# A minibinder against a PII signal transducing protein

The target is a bacterial PII signal transducing protein, shown here as a sequence that may be one domain of it.

Target sequence: MTMKEIRAIVRPSRLERLRTELRAIPNFPGVTIFKAEGFTAPAAVDKRTVKDELTDFSDKLMVCVIVEESMVEPIRQAIVAACRTGQIGDGLVWTVDIGEMHRIRDGGAVS

Starting minibinder, 64 residues: MPLDELFFYPSGRWLTVILVFSKKVTKKELEEVKEELAEPLREIARSRGAKGFRFSDNFPIKID

Computed backbone of the complex, before any changes:
Amino acid sequence: MTMKEIRAIVRPSRLERLRTELRAIPNFPGVTIFKAEGFTAPAAVDKRTVKDELTDFSDKLMVCVIVEESMVEPIRQAIVAACRTGQIGDGLVWTVDIGEMHRIRDGGAVS
Amino acid sequence: MPLDELFFYPSGRWLTVILVFSKKVTKKELEEVKEELAEPLREIARSRGAKGFRFSDNFPIKID
């Protein structure tokens, strides 16, 4: 069993839709959510331009889900469906490889 | 400059920064972007109470 982490940056206004979509997935393992900030960057980057753009950030949520590899695509699709508005700033979703993982409850390796 | 989006979040005492590019970048281009962003990002980290900032190791950047 290969485990992956799915990470997403999404609009806070989509949290309820996201919760609904994820809870509908059989055996959903749970989700961790914390605050992030961001913006769509300008075409040019220098310290004055970047500083001006970086003073007008939007609040975002970072979403983290750890699942077996077979569940990555269904969960990615659920996140996109719940969180897309079609507008610039909708965010992104990606996967991260997990090396060795252990369950805290008993210290056992997750296979 | 090919930078499309920038996101950040606190992680421990650091502000973790994600750079999103619209296309592949060379290693030289990436380092140039990081150098130009360093001072502004340091200021943002300070304003958010962070010790400093670091670029995420877990977000893939497509290198040409």

Every structure and every score below is computed, not measured, so "above" and "below" are predictions about the interface.

## Strand 1 against E37, G38 and L92

Trial 1 makes the edit F8W in strand 1 of the binder. It scores below the starting design, which stays the running best. F8 pairs backbone to backbone with the target's E37 and lies against E37 and F57. With W8, the model no longer settles on a placement for this residue, so its new contacts can't be read. Perhaps the larger tryptophan is too big for the space that phenylalanine fills.

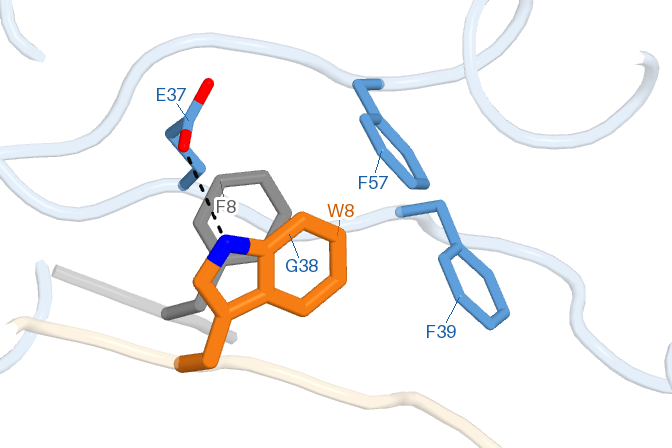
F8W in close-up, with the target's E37, G38, F39 and F57 in blue, the old side chain in gray and the new one in orange. The close-ups each come from a single predicted structure, whose polar contacts are dashed; the text follows the consensus of the predictions, so the two can differ.

Trial 2 turns to the neighboring residue with F7I. This variant also scores below the running best, and F7 is kept. F7 rests on the target's I9, G38, K60 and L92, a mostly nonpolar patch crossed by one lysine. The position of I7 is not predicted with confidence. A likely reason is that isoleucine, smaller and not aromatic, covers less of this patch than phenylalanine does.

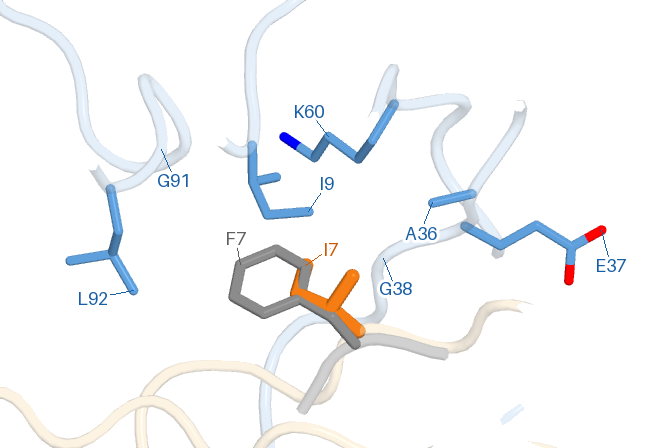
F7I in close-up, with the target's I9, A36, E37, G38, K60, G91 and L92.

Trial 3 joins two edits, F8L + E36A, one in strand 1 and one in helix 1. The pair scores above the running best and is carried forward. L8 keeps everything F8 had: the backbone pairing with E37 and the contact with E37 and F57. E36 was only lightly in touch with the target's V45 and K47, and A36 still grazes K47. Elsewhere, L6 now reaches F57 and P40 reaches the target's K51. Leucine probably works at position 8 because it is still nonpolar, but the trial doesn't show which edit brings the gain.

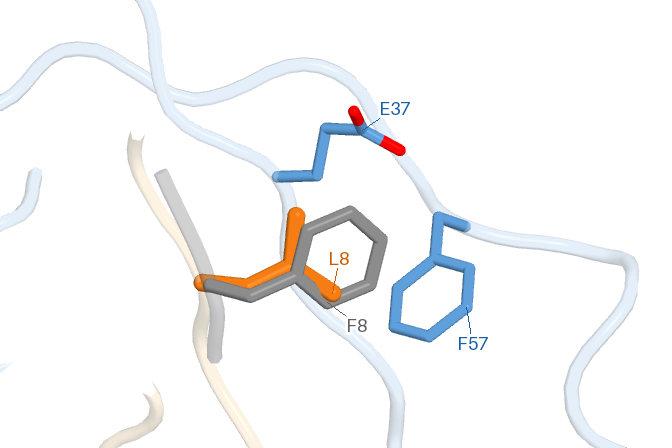
F8L in close-up, with the target's E37 and F57.

## Helix 1 and strand 2

Trial 4 is the edit R48Y, in helix 1. It scores far below the running best, so R48 stays. R48 forms a salt bridge with the target's E37, the same residue that pairs with L8. Tyrosine carries no positive charge to offer E37, which may account for much of the loss. Y48 itself has no reliable predicted placement, so whatever it touches instead is unknown.

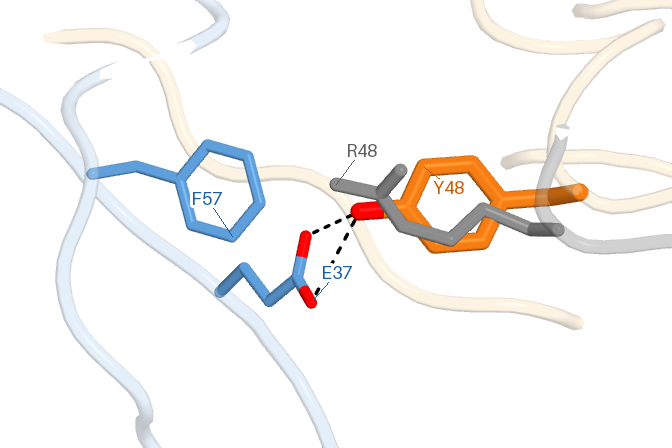
R48Y in close-up, with the target's E37 and F57.

Trial 5 moves to strand 2 with V20A. The variant scores far below the running best, and V20 is retained. V20 sits against the target's L92, the leucine that F7 also covers. The model gives no dependable position for A20. Alanine is nonpolar too, so the likely problem is size: it has less side chain to set against L92.

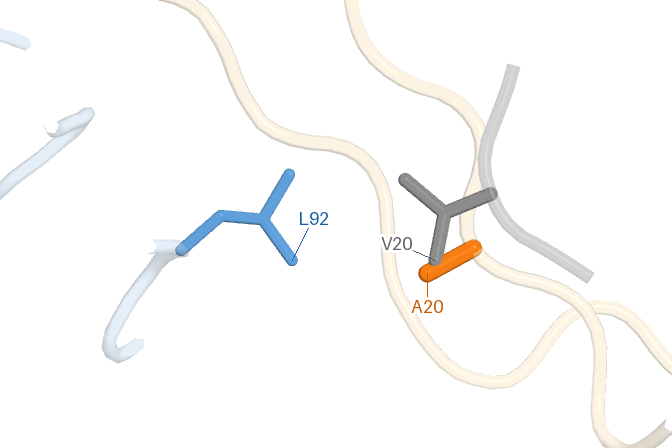
V20A in close-up, the variant laid onto the earlier design's pose, with the target's L92.

## The end of strand 1 and the loops

Trial 6 combines S11E + E43R + N58D, at the end of strand 1, in helix 1 and in a loop near the C-terminus. Together they score above the running best and are carried forward. S11 had no lasting contact, while E11 forms a salt bridge with the target's R7. E43 gives up its salt bridge with the target's K51, and R43 finds no steady partner. N58 made a backbone H-bond to W94 and touched V96; D58 keeps only the V96 contact. I18 also gains contact with L92. The new pairing of opposite charges at R7 may help, though no single edit is isolated.

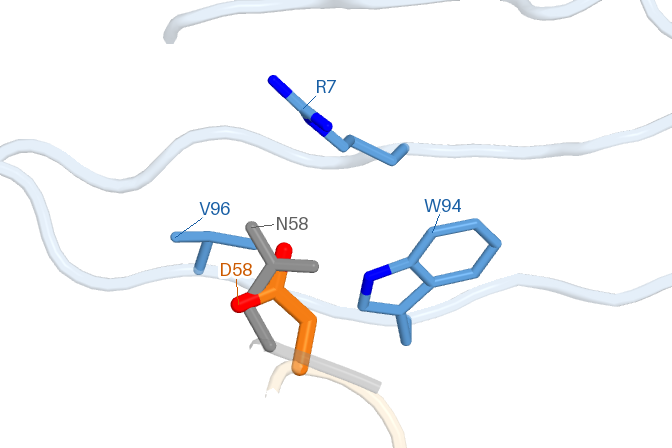
N58D in close-up, with the target's R7, W94 and V96.

Trial 7 is P10V, late in strand 1. It scores above the running best, and V10 joins the design. The position itself lies at the margin of the interface: P10 lightly touched the target's F34 and K35, and V10 lightly touches F34 alone. The visible gain is elsewhere, where D58 now has an H-bond to W94. That bond may contribute, but the contacts at position 10 don't explain the improvement.

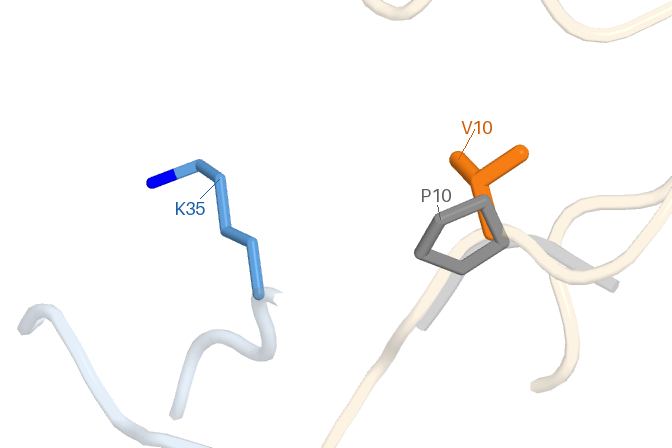
P10V in close-up, with the target's K35.

Trial 8 pairs K23R + R42E, the first in a loop and the second in helix 1. The variant scores above the running best, and both edits are kept. None of the four side chains, old or new, has a steady contact with the target. K23R preserves a positive charge, while R42E reverses one. The contacts offer no reason for the gain, and the two edits can't be told apart.

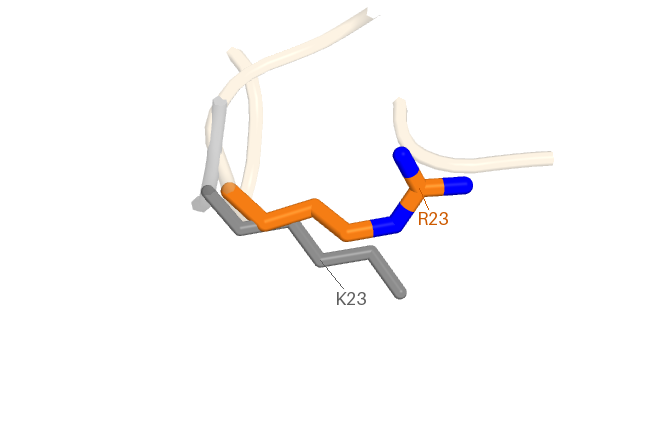
K23R in close-up, with no target residue near enough to be drawn.

## Strand 1 and strand 2 again

Trial 9 tests L6W + F59L, in strand 1 and the C-terminal loop. The pair scores far below the running best and is not kept. L6 pairs backbone to backbone with the target's F39 and lies on its side chain, while F59 covers W94. Neither W6 nor L59 is placed with confidence. Tryptophan may be too bulky for position 6, and leucine gives up the aromatic ring that faced W94, but the trial can't divide the loss between them.

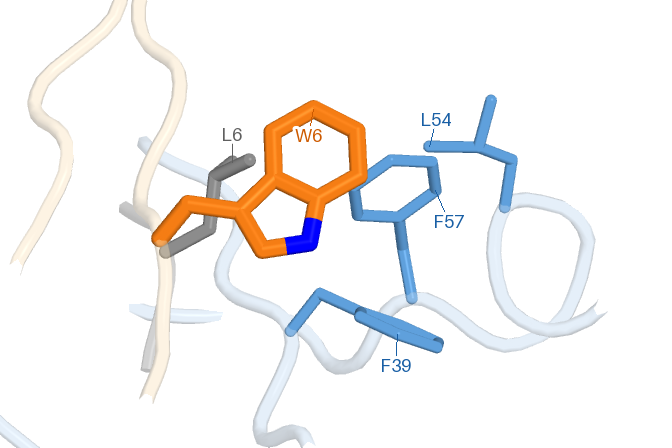
L6W in close-up, with the target's F39, L54 and F57.

Trial 10 joins V10A + E35G, in strand 1 and helix 1. It scores far below the running best, which keeps V10 and E35. On contacts alone, little changes: A10 still brushes the target's F34, and position 35 has no steady contact before or after. Such a large drop is therefore unexplained by the interface. Either edit, or both, could be responsible.

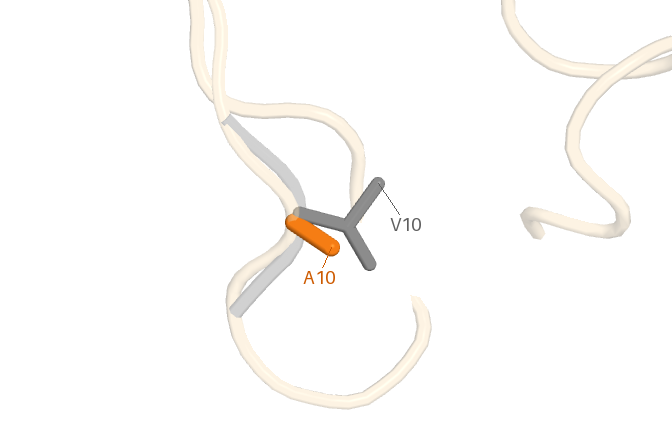
V10A in close-up, with no target residue near enough to be drawn.

Trial 11 brings L8F + K28E, restoring the original residue at position 8 and reversing a charge in helix 1. The result scores level with the running best, so L8 and K28 remain. F8 makes the same backbone pairing with the target's E37 and the same contacts with E37 and F57 as L8. Position 28 is away from the target in both versions. M1 gains a backbone pairing with V45, without a visible benefit to the score. Both leucine and phenylalanine seem able to supply the nonpolar surface wanted here.

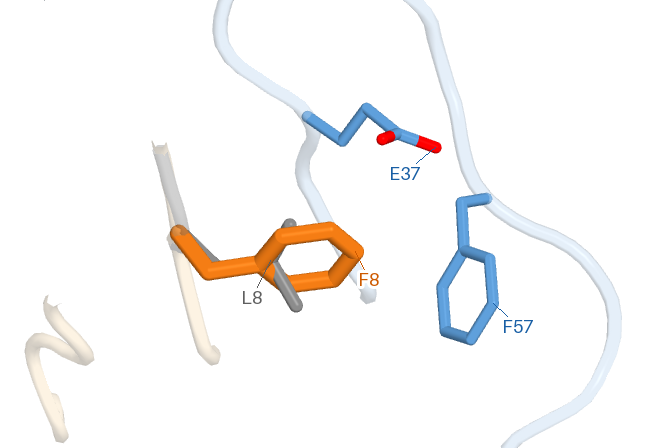
L8F in close-up, with the target's E37 and F57.

Trial 12 returns to strand 2 with V20D. It scores below the running best, and valine is kept again. V20 lies against the target's L92; D20 only grazes it, and the neighboring I18 loses its own contact with L92. A charged side chain is probably a poor partner for leucine. Like alanine earlier, aspartate fails to replace the nonpolar bulk of valine.

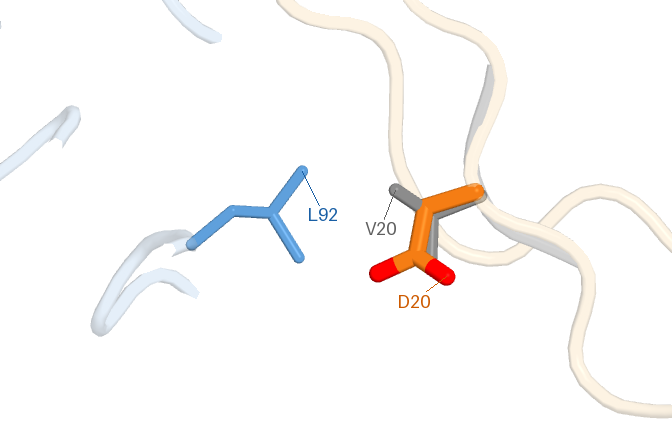
V20D in close-up, with the target's L92.

Trial 13 combines L6I + Y9F, both in strand 1. The variant scores below the running best, so L6 and Y9 stay. I6 preserves the backbone pairing and the side-chain contact with the target's F39. At position 9, phenylalanine still covers F34, A36 and M62 and adds I9, but the H-bond to R7 is gone. Losing the tyrosine's polar hydroxyl may explain the lower score, though L6I could also play a part.

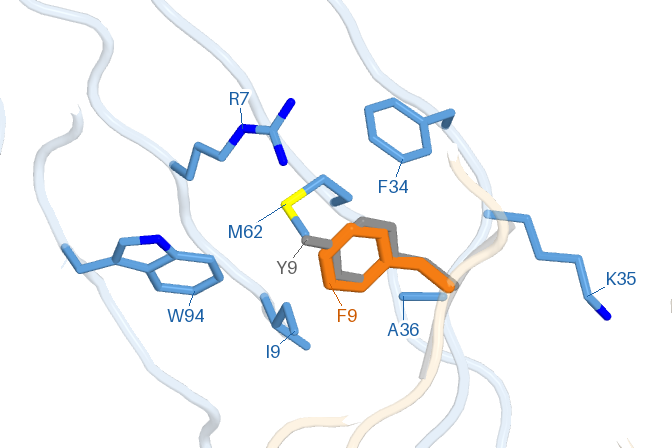
Y9F in close-up, with the target's R7, I9, F34, K35, A36, M62 and W94.

## Helix 1 and the length of strand 1

Trial 14 changes two neighbors in helix 1, A36S + L37T. It scores level with the running best, which is left as it was. A36 rests on the target's K47, whereas S36 only skims K51 of the target. L37 lies against V50, and T37 shifts to L54. The contacts are rearranged rather than lost, which may be why the score holds. This stretch of the helix appears to tolerate small polar side chains, at least as a pair.

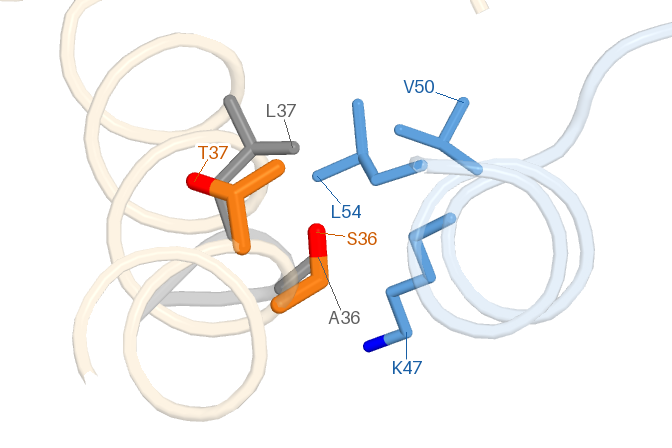
L37T and A36S in close-up, with the target's K47, V50 and L54.

Trial 15 puts together D4P + S22R + I44A, in strand 1, a loop and helix 1. The combination scores below the running best and is dropped. D4 loses its backbone pairing with the target's A41, and P4 just grazes F39. R22 comes lightly near I88. I44 had covered L54 and F57, but A44 has no steady contact. Contacts from E5 to I88, F7 to G38 and L37 to V50 disappear as well. The smaller alanine probably leaves L54 and F57 less covered, but the three edits can't be separated.

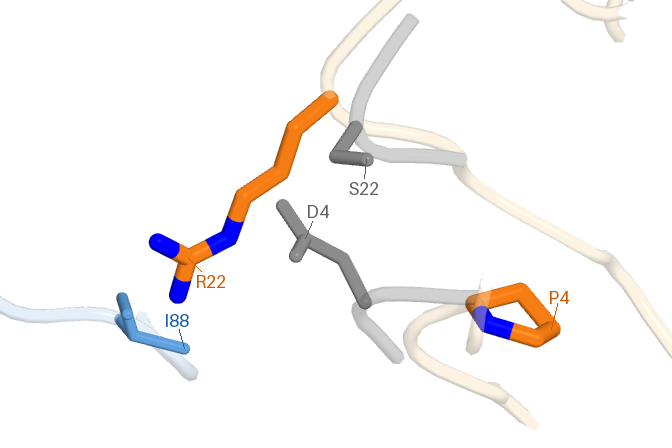
D4P and S22R in close-up, with the target's I88.

Trial 16 makes L8K + L41M, in strand 1 and helix 1. It scores far below the running best, and both leucines remain. L8 has its backbone pairing with the target's E37 and its contact with F57, while L41 lies on L54. Neither replacement has a trustworthy predicted position. Lysine could in principle attract E37, but its charge probably suits the nonpolar contact with F57 poorly. L41M may also contribute.

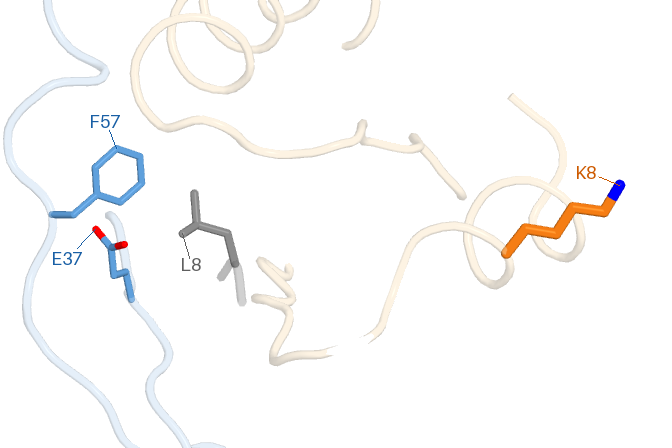
L8K in close-up, the variant laid onto the earlier design's pose, with the target's E37 and F57.

Trial 17 changes position 8 alone, with L8H. It scores far below the running best, so leucine stays. Where L8 meets the target's E37 and F57, the model can't place H8 with any certainty. Histidine is aromatic, as phenylalanine is, but it is also polar, which is the likelier difficulty beside F57. This time no second edit shares the blame.

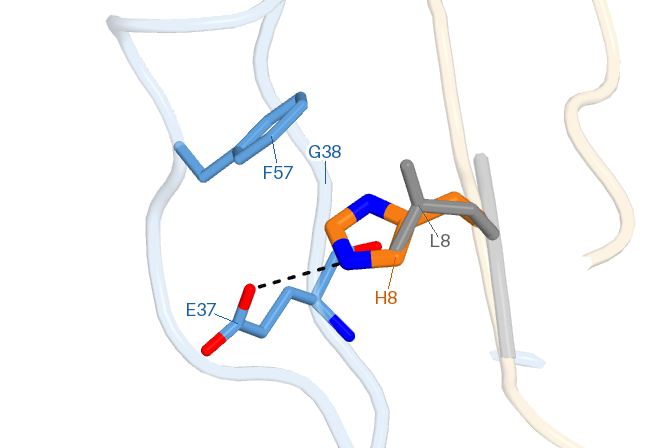
L8H in close-up, with the target's E37, G38 and F57.

Trial 18 pairs D4A + A36L, in strand 1 and helix 1. The variant scores level with the running best, which does not change. A4 keeps the backbone pairing with the target's A41, so that contact doesn't depend on aspartate's side chain. L36 covers K47 and adds K51 of the target, while D58 loses its contact with V96. The wider reach of the larger leucine may be offset by that loss.

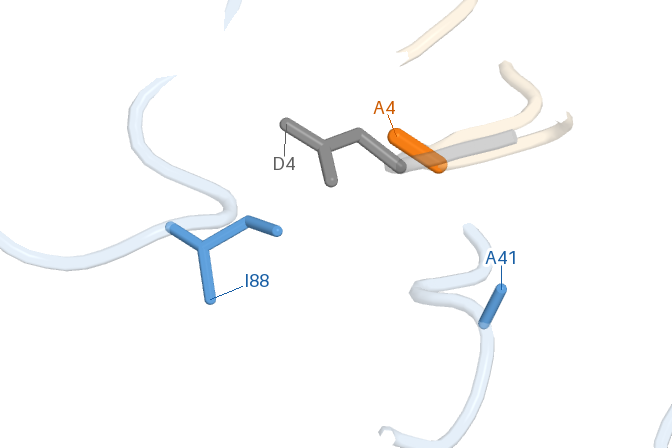
D4A in close-up, with the target's A41 and I88.

Trial 19 tests F7Y + V10I, both in strand 1. It scores below the running best, and F7 and V10 are kept. Y7 holds all of F7's contacts, with the target's I9, G38, K60, G91 and L92, and adds an H-bond to the backbone of G91. I10 brushes F34 just as V10 did. The contacts therefore suggest no loss, and the lower score remains unexplained. It can't be assigned to either edit.

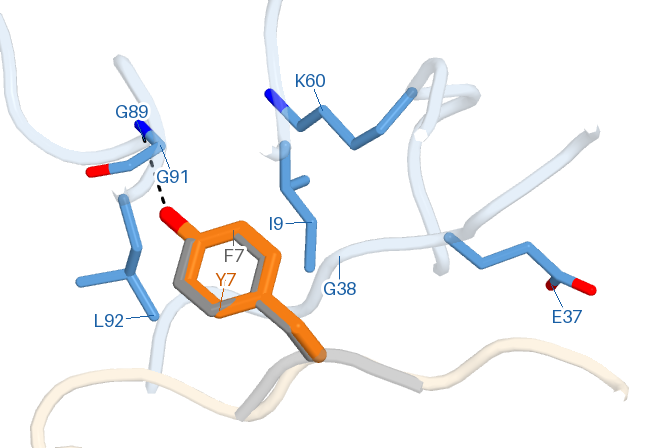
F7Y in close-up, with the target's I9, E37, G38, K60, G89, G91 and L92.

The best design overall is the running best from trial 8, carrying F8L, P10V, S11E, K23R, E36A, R42E, E43R and N58D. It scores far above the starting design, and its interface is predicted with confidence.

Final design: MPLDELFLYVEGRWLTVILVFSRKVTKKELEEVKEALAEPLERIARSRGAKGFRFSDDFPIKID

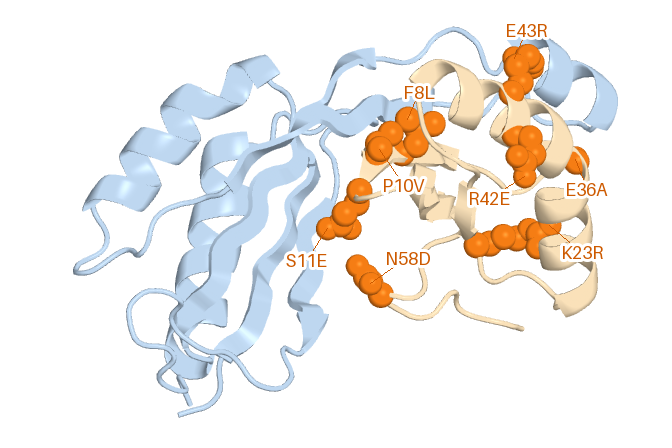
The whole final complex, with the target in pale blue, the binder in pale orange and the side chains that differ from the start as orange spheres.

## What this target wants from a binder

The predictions favor a binder whose strand 1 pairs with the target strand running from E37 to A41, through the backbones of D4, L6 and L8. Position 4 seems free in its side chain, since alanine keeps the pairing and the score. Proline loses the pairing, though in a lower-scoring variant with two other edits.

Position 8 wants a nonpolar side chain of moderate size facing F57. Leucine and phenylalanine both serve; tryptophan and histidine score lower on their own, and lysine does so alongside another edit. Position 7 favors phenylalanine over isoleucine, while tyrosine's lower score comes with a second edit. Position 20 wants valine against L92, not the smaller alanine or the charged aspartate. L6 and Y9 are best left alone on present evidence, although no trial isolates either one.

Charge matters at the edges. R48 facing E37 is strongly favored over tyrosine, and a glutamate at position 11 facing R7 belongs to a successful set of edits. In helix 1, positions 36 and 37 look tolerant, while I44 offers useful nonpolar cover for L54 and F57, with its own importance still untested.

What to avoid, then, is polarity or excess bulk at position 8, and lost nonpolar cover over L92. The gains from P10V and from K23R + R42E are a reminder that contacts alone don't account for every predicted improvement.